# Substitutions in a minibinder against bleomycin resistance protein

The target is bleomycin resistance protein from Bacillales.

Target sequence: MKMIAAIPRFPVSLIQESILFYHKMGFEIVYSDSEYAILSMDKVEIHLFKWSETEGISKLVAQSCRIHVKKVEQFYEKYKDMNIIHPNGVLTRQNWGELDFTIIDLDNNAINFFQ

Starting binder sequence: GARLVELLEEEGIYFFEISKREGESEEEAKARYRDVAKEYGIDEESVSVELIPLNRDTYLLVIYPKVDGDKGFLIFMSSARQREFLREAAEERR

In silico complex, binder last:
Amino acid sequence: MKMIAAIPRFPVSLIQESILFYHKMGFEIVYSDSEYAILSMDKVEIHLFKWSETEGISKLVAQSCRIHVKKVEQFYEKYKDMNIIHPNGVLTRQNWGELDFTIIDLDNNAINFFQ
Amino acid sequence: GARLVELLEEEGIYFFEISKREGESEEEAKARYRDVAKEYGIDEESVSVELIPLNRDTYLLVIYPKVDGDKGFLIFMSSARQREFLREAAEERR
Repeated sequence: MKMIAAIPRFPVSLIQESILFYHKMGFEIVYSDSEYAILSMDKVEIHLFKWSETEGISKLVAQSCRIHVKKVEQFYEKYKDMNIIHPNGVLTRQNWGELDFTIIDLDNNAINFFQ
Repeated sequence: GARLVELLEEEGIYFFEISKREGESEEEAKARYRDVAKEYGIDEESVSVELIPLNRDTYLLVIYPKVDGDKGFLIFMSSARQREFLREAAEERR
């Protein structure tokens, strides 16, 4: 038995708008329609699904994930220039040794980039 | 042709699907925004354009107001979405 990958799935209000957001972050579109998108950068894959507030659907809170990267400072400078850094998630060396920062997408989903 | 798939009226952001043409480069496909802008009464000099490959046959063509760099665009979009999110959260607390 072998696990291969973990794939975060983020709820979004409008697929096309989020595609633009993530494409500007450097993600490529592998698949999309009005309800779903599959994004990819290097070996990382993220799925987006349209979140419905309609009757009978459980509320979903904004989601988060961590992405292990090389050259975390270079990612930080890029995304800082896009003004998407979480105000409490600026580039910080944590007590346990990791250097990380957090971005927030259009629907308040969060990605913590760490090295 | 271009098919309008979403319009964020308050932000002035148009999302179109356009079909890839045989022998067409991405640069040539992006330049088709001028014809689309003309059709929709958009001043082509007032906008920025993004071309996003969706699959082997289709691009998403995004036409939005010209801003300095990516910061202005994302702040603009984030603010509108955050206001709607906060309003909904306040209603849930009642």

All structures and binding changes here are computed predictions, not measurements.

## 1. F85->L

Binder F85, in helix 2, has no stable target contact. Does F85->L favour or disfavour binding?

It is predicted to do neither. L85 rests against target N108, but this contact apparently adds little. The starting design remains the incumbent, the best design so far.

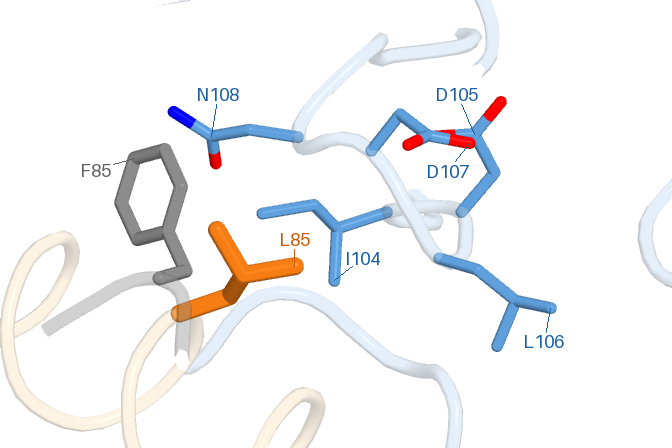
F85->L beside target I104 through N108, with the old side chain gray, the new one orange and target residues blue. Dashes in these pictures mark polar contacts in a single prediction; only those that persist from model to model count as bonds in the text.

## 2. F15->R

Binder F15, in strand 2, lies against target Q16, E17 and L20. Could F15->R give the binder a tighter hold?

No, the predicted hold is far looser, and the mutant cannot be placed reliably on the target. Arginine could in principle pair with target E17, but a hydrophobic side chain probably suits this helix surface better.

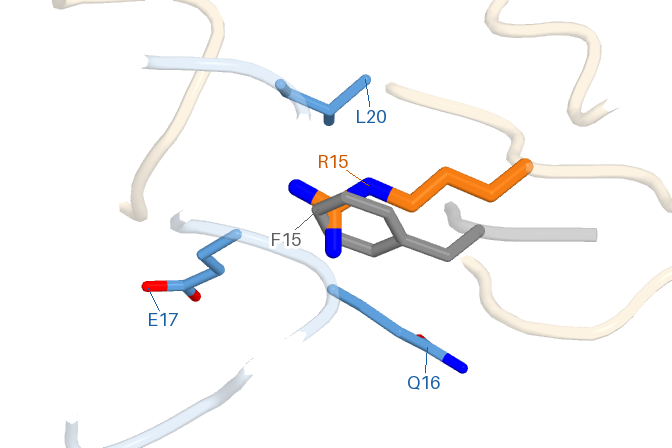
F15->R with target Q16, E17 and L20.

## 3. L8->M

Binder L8, in strand 1, touches target E17. Does the L8->M mutant gain or lose affinity?

Neither; predicted affinity is about the same, so the incumbent stays. M8 reaches target L14 as well as E17, and binder Q82 gains a hydrogen bond to the backbone of target D105. Extra contacts need not make a better design.

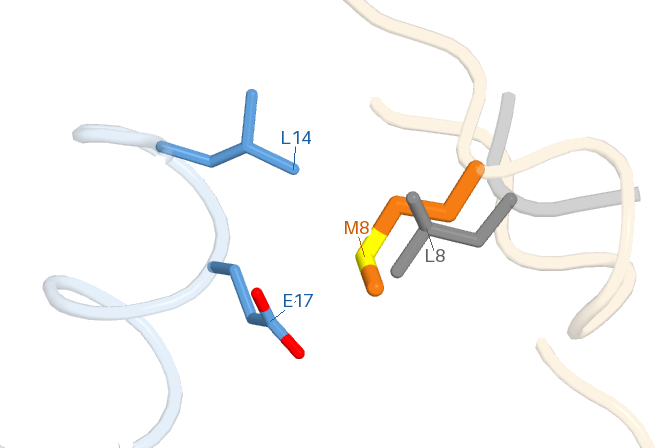
L8->M with target L14 and E17.

## 4. E92->L

Binder E92, in helix 2, forms a salt bridge with target K59. Is E92->L enhancing, neutral or detrimental for affinity?

It is strongly detrimental in the model, which finds no dependable binding arrangement. Leucine cannot pair with lysine's charge, so losing the bridge is a plausible cause, though an effect on the binder's own helix is also possible.

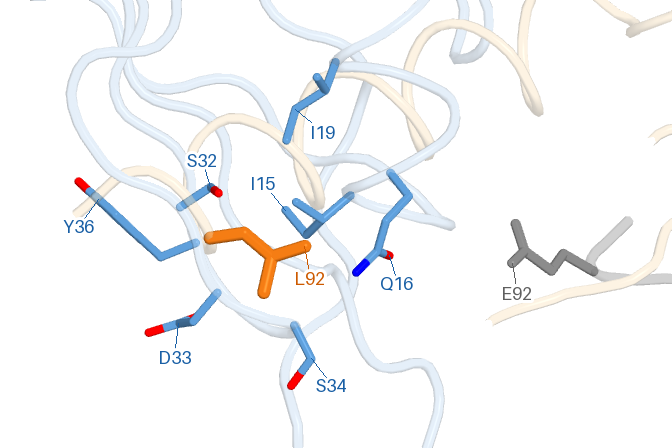
E92->L, overlaid on the earlier pose, with target I15, Q16, I19, S32, D33, S34 and Y36.

## 5. M77->Q

Binder M77, in helix 2, leans on target E17. Would M77->Q tighten or loosen the grip?

It is predicted to tighten it, and this mutant becomes the incumbent. Q77 makes no consistent target contact, while neighbouring binder F76 now meets target L20. That hydrophobic contact may help, but the glutamine's own contacts do not explain the gain.

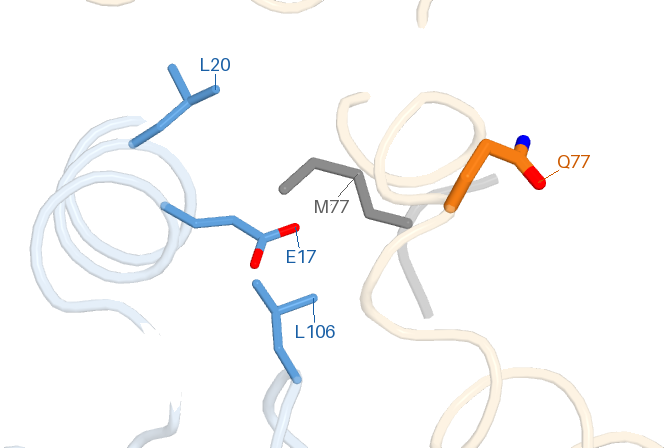
M77->Q with target E17, L20 and L106.

## 6. L7->S + E84->R

Neither binder L7, in strand 1, nor E84, in helix 2, has a lasting target contact. Does L7->S + E84->R reduce affinity?

No, it greatly raises predicted affinity, and both substitutions are carried forward. S7 stays off the target, whereas R84 forms salt bridges with target E17 and D107 and touches S13 and L106. The binder shifts, bringing its L74 against target M82, while its Q77 meets target F21 and hydrogen-bonds to the M82 backbone. Turning a negative charge positive beside two acidic residues is the likely benefit, although the substitutions are not tested separately.

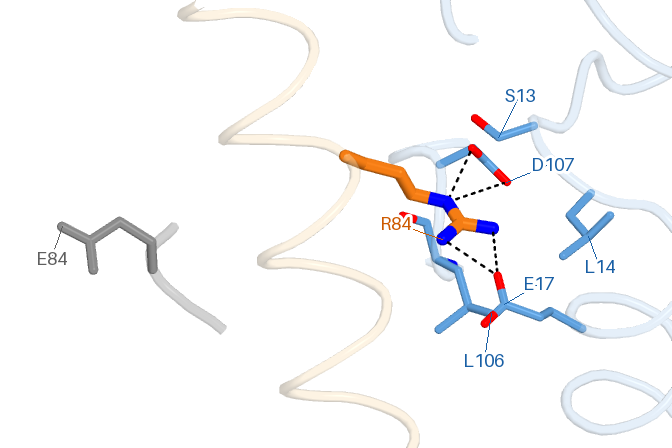
E84->R with target S13, L14, E17, L106 and D107.

## 7. P53->V

Binder P53, in strand 3, only grazes target H23 and I29. Is P53->V favourable or unfavourable for binding?

It is predicted to be highly unfavourable. V53 just brushes target I29, the pose moves, and binder F73 and F76 lose contact with target F21 and E17, respectively. Proline restricts the backbone, so it may set a shape on which other contacts depend.

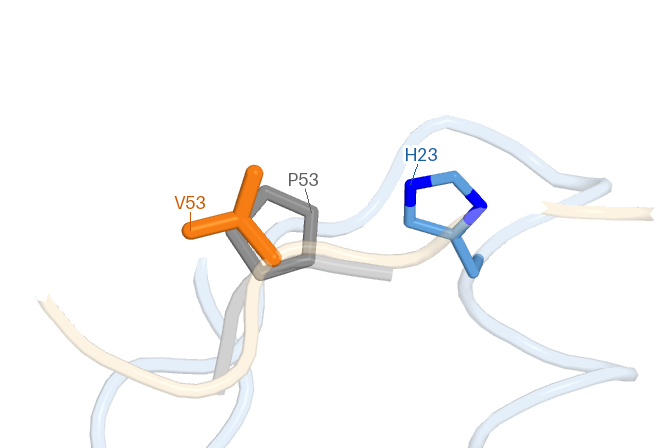
P53->V with target H23.

## 8. E50->V + Q77->I

Binder E50, in strand 3, touches target L20 and forms a salt bridge with K24. Binder Q77 contacts target F21 and L106 and hydrogen-bonds to the M82 backbone. Could E50->V + Q77->I strengthen the hold?

No, the modelled hold is much looser. In a shifted pose, V50 keeps only target L20, and I77 meets target E17 and L106. Neither hydrophobic side chain can replace the lost polar interaction, which probably matters, but the cost cannot be divided between them.

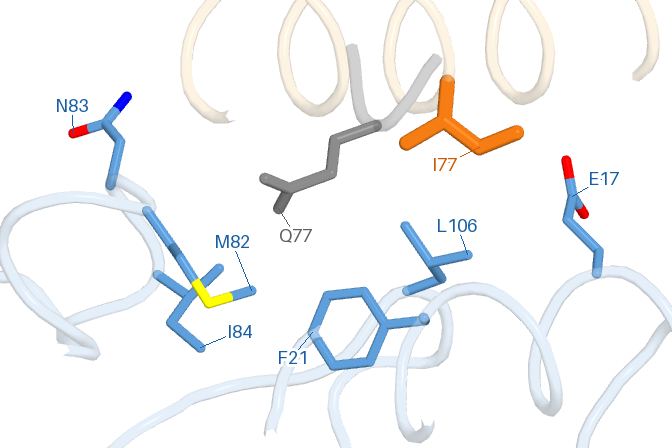
Q77->I with target E17, F21, M82, N83, I84 and L106.

## 9. I52->V + F76->I

Binder I52, in strand 3, sits among target I19, L20, H23 and I29. Binder F76, in helix 2, contacts target E17, L20 and L106. Does I52->V + F76->I gain or lose affinity relative to the incumbent?

It loses predicted affinity. V52 gives up target I19, and I76 retains only target E17. Both side chains are smaller, so thinner hydrophobic packing is a reasonable explanation, though this mutant alone cannot show which is responsible.

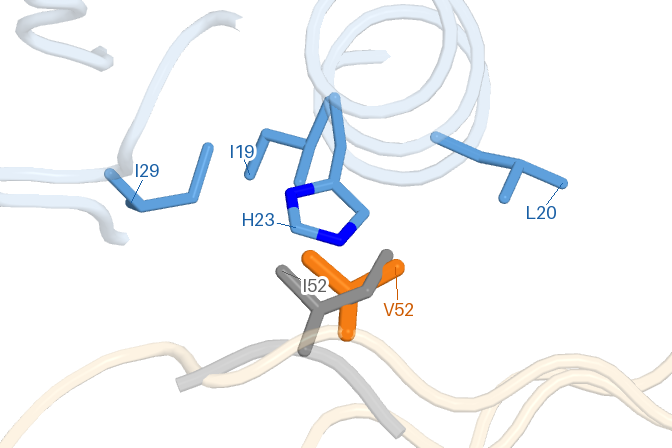
I52->V with target I19, L20, H23 and I29.

## 10. F15->L + E91->Y

Binder F15 now touches target Q16 and E17, while binder E91, in helix 2, lies near the like charge of target E53. Is the effect of F15->L + E91->Y enhancing, neutral or detrimental?

The computed effect is roughly neutral, and neither substitution is kept. L15 preserves both contacts, and Y91 skims target E55. Leucine seems an adequate stand-in for the ring, and removing the repulsion brings no evident benefit, although opposing effects could cancel.

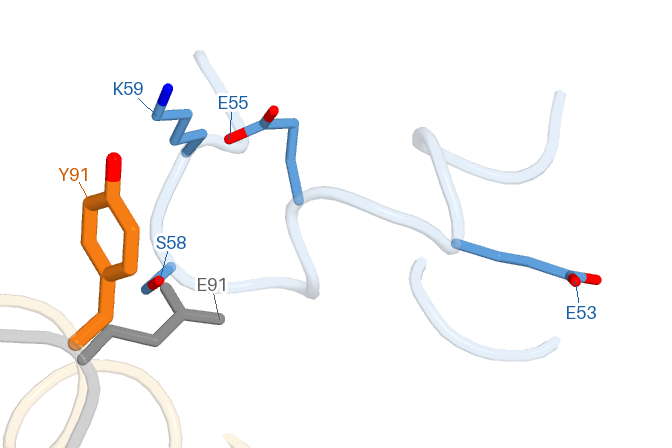
E91->Y with target E53, E55, S58 and K59.

## 11. Q77->R

Binder Q77 lies against target F21 and L106, hydrogen-bonded to the backbone of M82. Would Q77->R tighten or loosen the grip?

It loosens the predicted grip severely. R77 makes only glancing contact with target E17, the binder moves, and its R81 loses a hydrogen bond to the backbone of target I104. A long, charged side chain probably fits poorly in a partly hydrophobic site that accommodates a neutral amide.

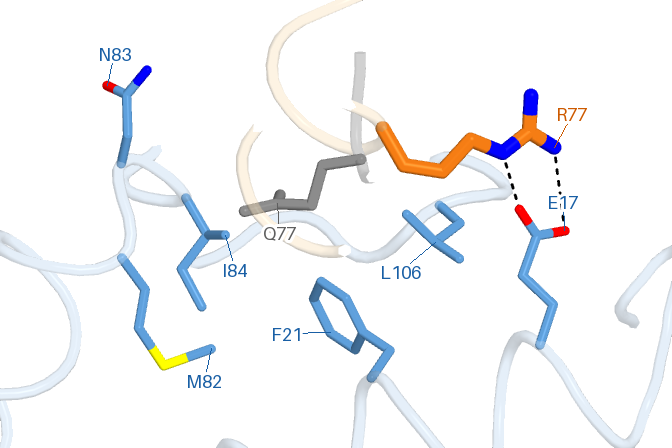
Q77->R with target E17, F21, M82, N83, I84 and L106.

## 12. E6->A + R84->K

Binder E6, in strand 1, touches target L14. Binder R84 bridges target E17 and D107 and contacts S13 and L106. Does E6->A + R84->K reduce affinity?

Yes, predicted affinity falls sharply. A6 keeps target L14 and adds Q16, but K84 merely touches target D107, with neither salt bridge. Arginine's broad guanidinium group may span the two acids in a way that lysine's amine cannot, though a cost from E6->A is not excluded.

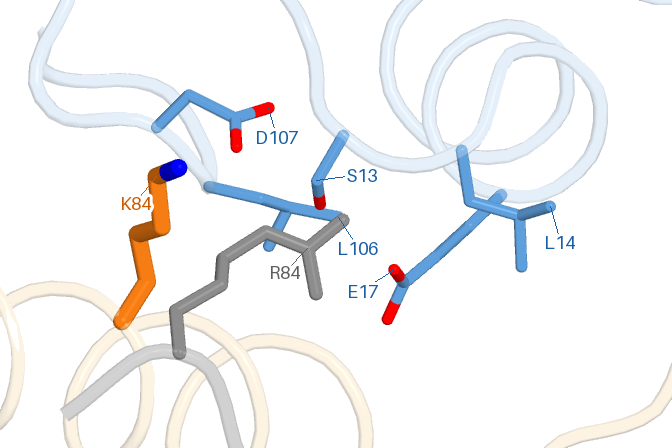
R84->K with target S13, L14, E17, L106 and D107.

## 13. L74->K

Binder L74, in helix 2, rests on target M82. Does L74->K favour or disfavour binding?

It strongly disfavours binding in the model. K74 finds no stable partner on the target, and as the pose changes, binder Q77 loses target F21, L106 and its hydrogen bond to M82. Placing a charge beside a methionine appears to unseat this stretch of the binder's helix.

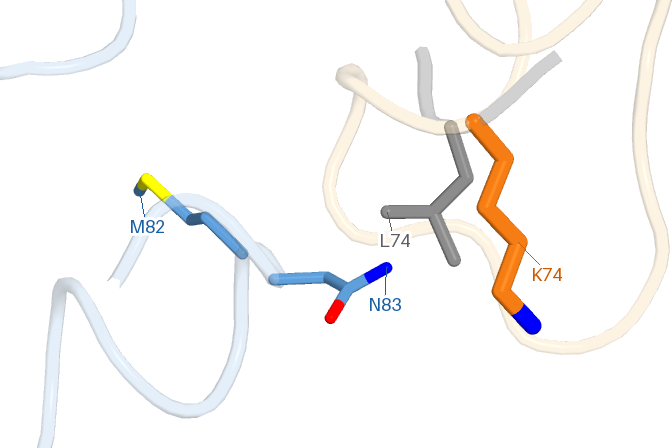
L74->K with target M82 and N83.

## 14. F76->K

The ring of binder F76 lies against target E17, L20 and L106. Could F76->K give a tighter hold?

No, a far looser hold is expected. K76 makes no persistent contact, even with the oppositely charged target E17. The binder shifts, and its Q77 and A80 lose target F21 and L106, respectively. Lysine probably cannot replace the ring's broad hydrophobic surface.

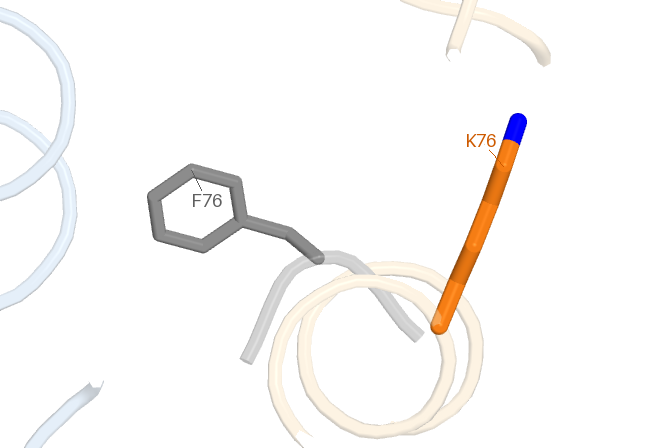
F76->K, with the old binder overlaid on the new pose and no target residue within drawing range.

## 15. F15->Q + Q77->M

Binder F15 contacts target Q16 and E17, while binder Q77 engages target F21, L106 and the M82 backbone. Does F15->Q + Q77->M, which restores the original methionine, gain or lose affinity?

It loses a great deal of predicted affinity, and no trustworthy pose emerges. This agrees with the earlier preferences for a hydrophobic residue at binder position 15 and for glutamine at 77, but neither substitution can be singled out.

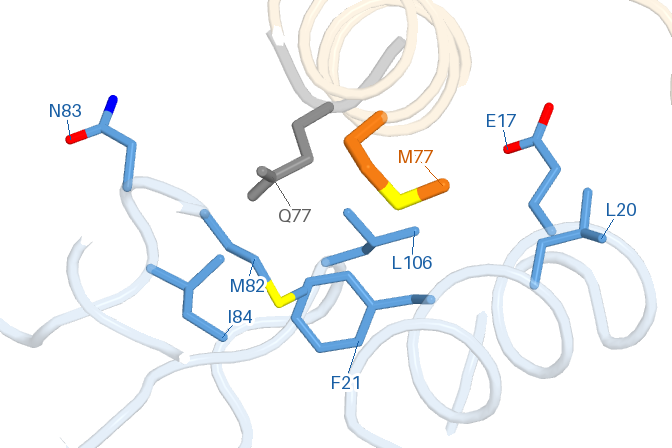
Q77->M with target E17, L20, F21, M82, N83, I84 and L106.

## 16. I52->V

Binder I52 still nestles among target I19, L20, H23 and I29. Is I52->V on its own enhancing, neutral or detrimental?

It enhances predicted affinity, and the mutant becomes the incumbent. V52 keeps the same partners, binder L8 reaches target L14, and binder R84 gains a hydrogen bond to the backbone of target D107. Binder F73 and L74 ease away from target M82. The smaller side chain may let the surfaces settle together better. Mutant 9 has the same parent, so its loss now points to F76->I.

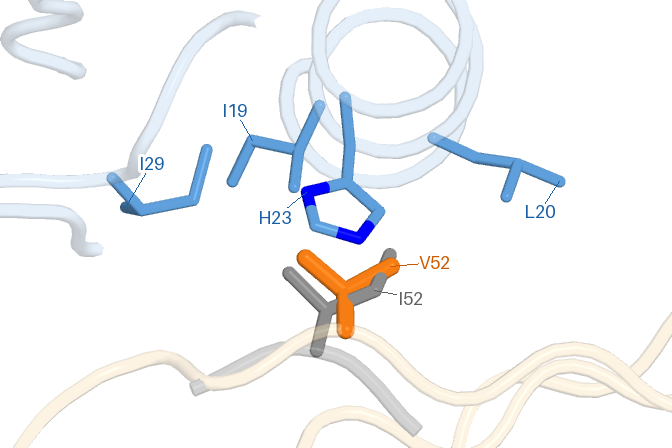
I52->V among target I19, L20, H23 and I29.

## 17. L54->F + A80->G

Binder L54, in strand 3, touches target I19 and I29, and binder A80, in helix 2, touches target L106. Would L54->F + A80->G tighten or loosen the grip?

It is predicted to loosen it greatly, leaving the binder's placement uncertain. Phenylalanine may crowd its site, while glycine removes a packing methyl group and tends to destabilise helices. Either or both could be responsible.

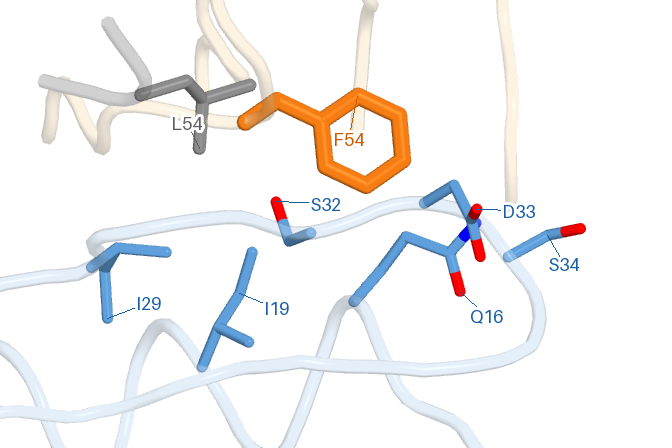
L54->F with target Q16, I19, I29, S32, D33 and S34.

## 18. L74->W + R83->I

Binder L74 now only brushes target M82 and N83, while binder R83, also in helix 2, forms a salt bridge with target E17. Does L74->W + R83->I reduce affinity?

Yes, computed affinity drops steeply. W74 presses against target K24 and M82, but I83 has no regular contact, and in the altered pose binder F76 leaves target E17 and L20. The bulky tryptophan may displace the helix, the missing salt bridge may weaken it as an anchor, or both.

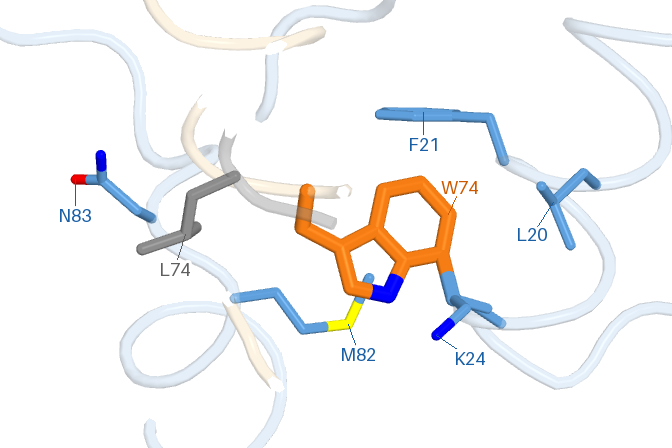
L74->W with target L20, F21, K24, M82 and N83.

## 19. F76->V

In the incumbent, binder F76 contacts target E17 and L20. Is F76->V favourable or unfavourable for binding?

The prediction is strongly unfavourable. V76 keeps target E17 but not L20, and binder R81 loses its hydrogen bonds to the backbone of target I104 and D105. Isoleucine, lysine and valine all miss target L20 from this position, suggesting that it needs both reach and hydrophobic surface.

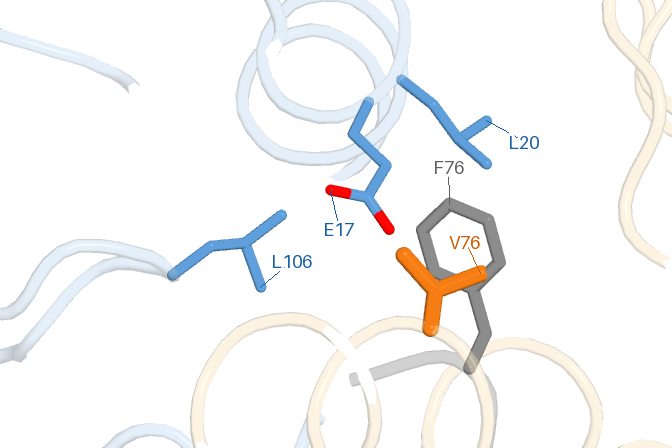
F76->V with target E17, L20 and L106.

## What this target wants from a binder

The best design is mutant 16, carrying L7->S + I52->V + M77->Q + E84->R. It is predicted to bind far better than the starting design, with a confidently modelled interface.

Final binder sequence: GARLVESLEEEGIYFFEISKREGESEEEAKARYRDVAKEYGIDEESVSVELVPLNRDTYLLVIYPKVDGDKGFLIFQSSARQRRFLREAAEERR

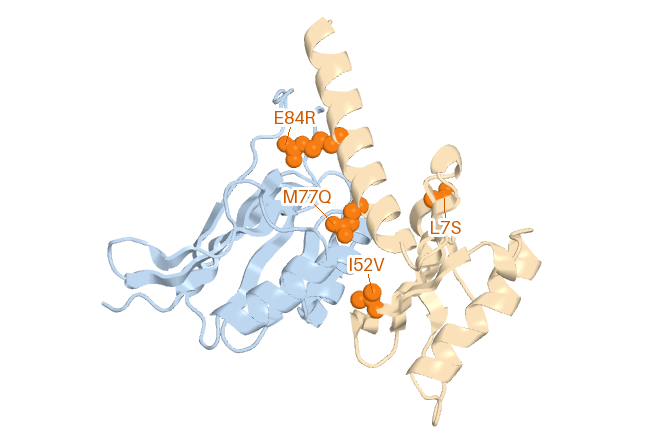
The final complex, with the target pale blue, the binder pale orange and side chains that differ from the start as orange spheres.

On the binder's strands, the predictions favour hydrophobic side chains facing the target helix from Q16 to K24 and nearby I29. Binder position 15 suits phenylalanine and seems to tolerate leucine, while 52 prefers valine to isoleucine. Binder L54 extends this patch, E50 pairs with target K24, and P53 probably maintains the backbone shape.

On binder helix 2, they favour phenylalanine at 76 against target L20, leucine at 74, and glutamine at 77, which can both lie against target F21 and L106 and hydrogen-bond to the M82 backbone. Arginines suit the target's acidic region. In the final design, binder R81 hydrogen-bonds to the backbone of target I104 and D105, binder R83 pairs with target E17, and binder R84 hydrogen-bonds to the backbone of target D107 in place of its earlier salt bridges. Binder E92 is also worth keeping, although the final contacts do not explain why.

The predictions argue against positive charges at binder positions 15, 74, 76 and 77, smaller branched side chains at 76, valine at 53 and leucine at 92. With less certainty, because they come only in pairs, they also discourage E50->V, Q77->I, F15->Q, L54->F, A80->G, L74->W, R83->I, E6->A and R84->K.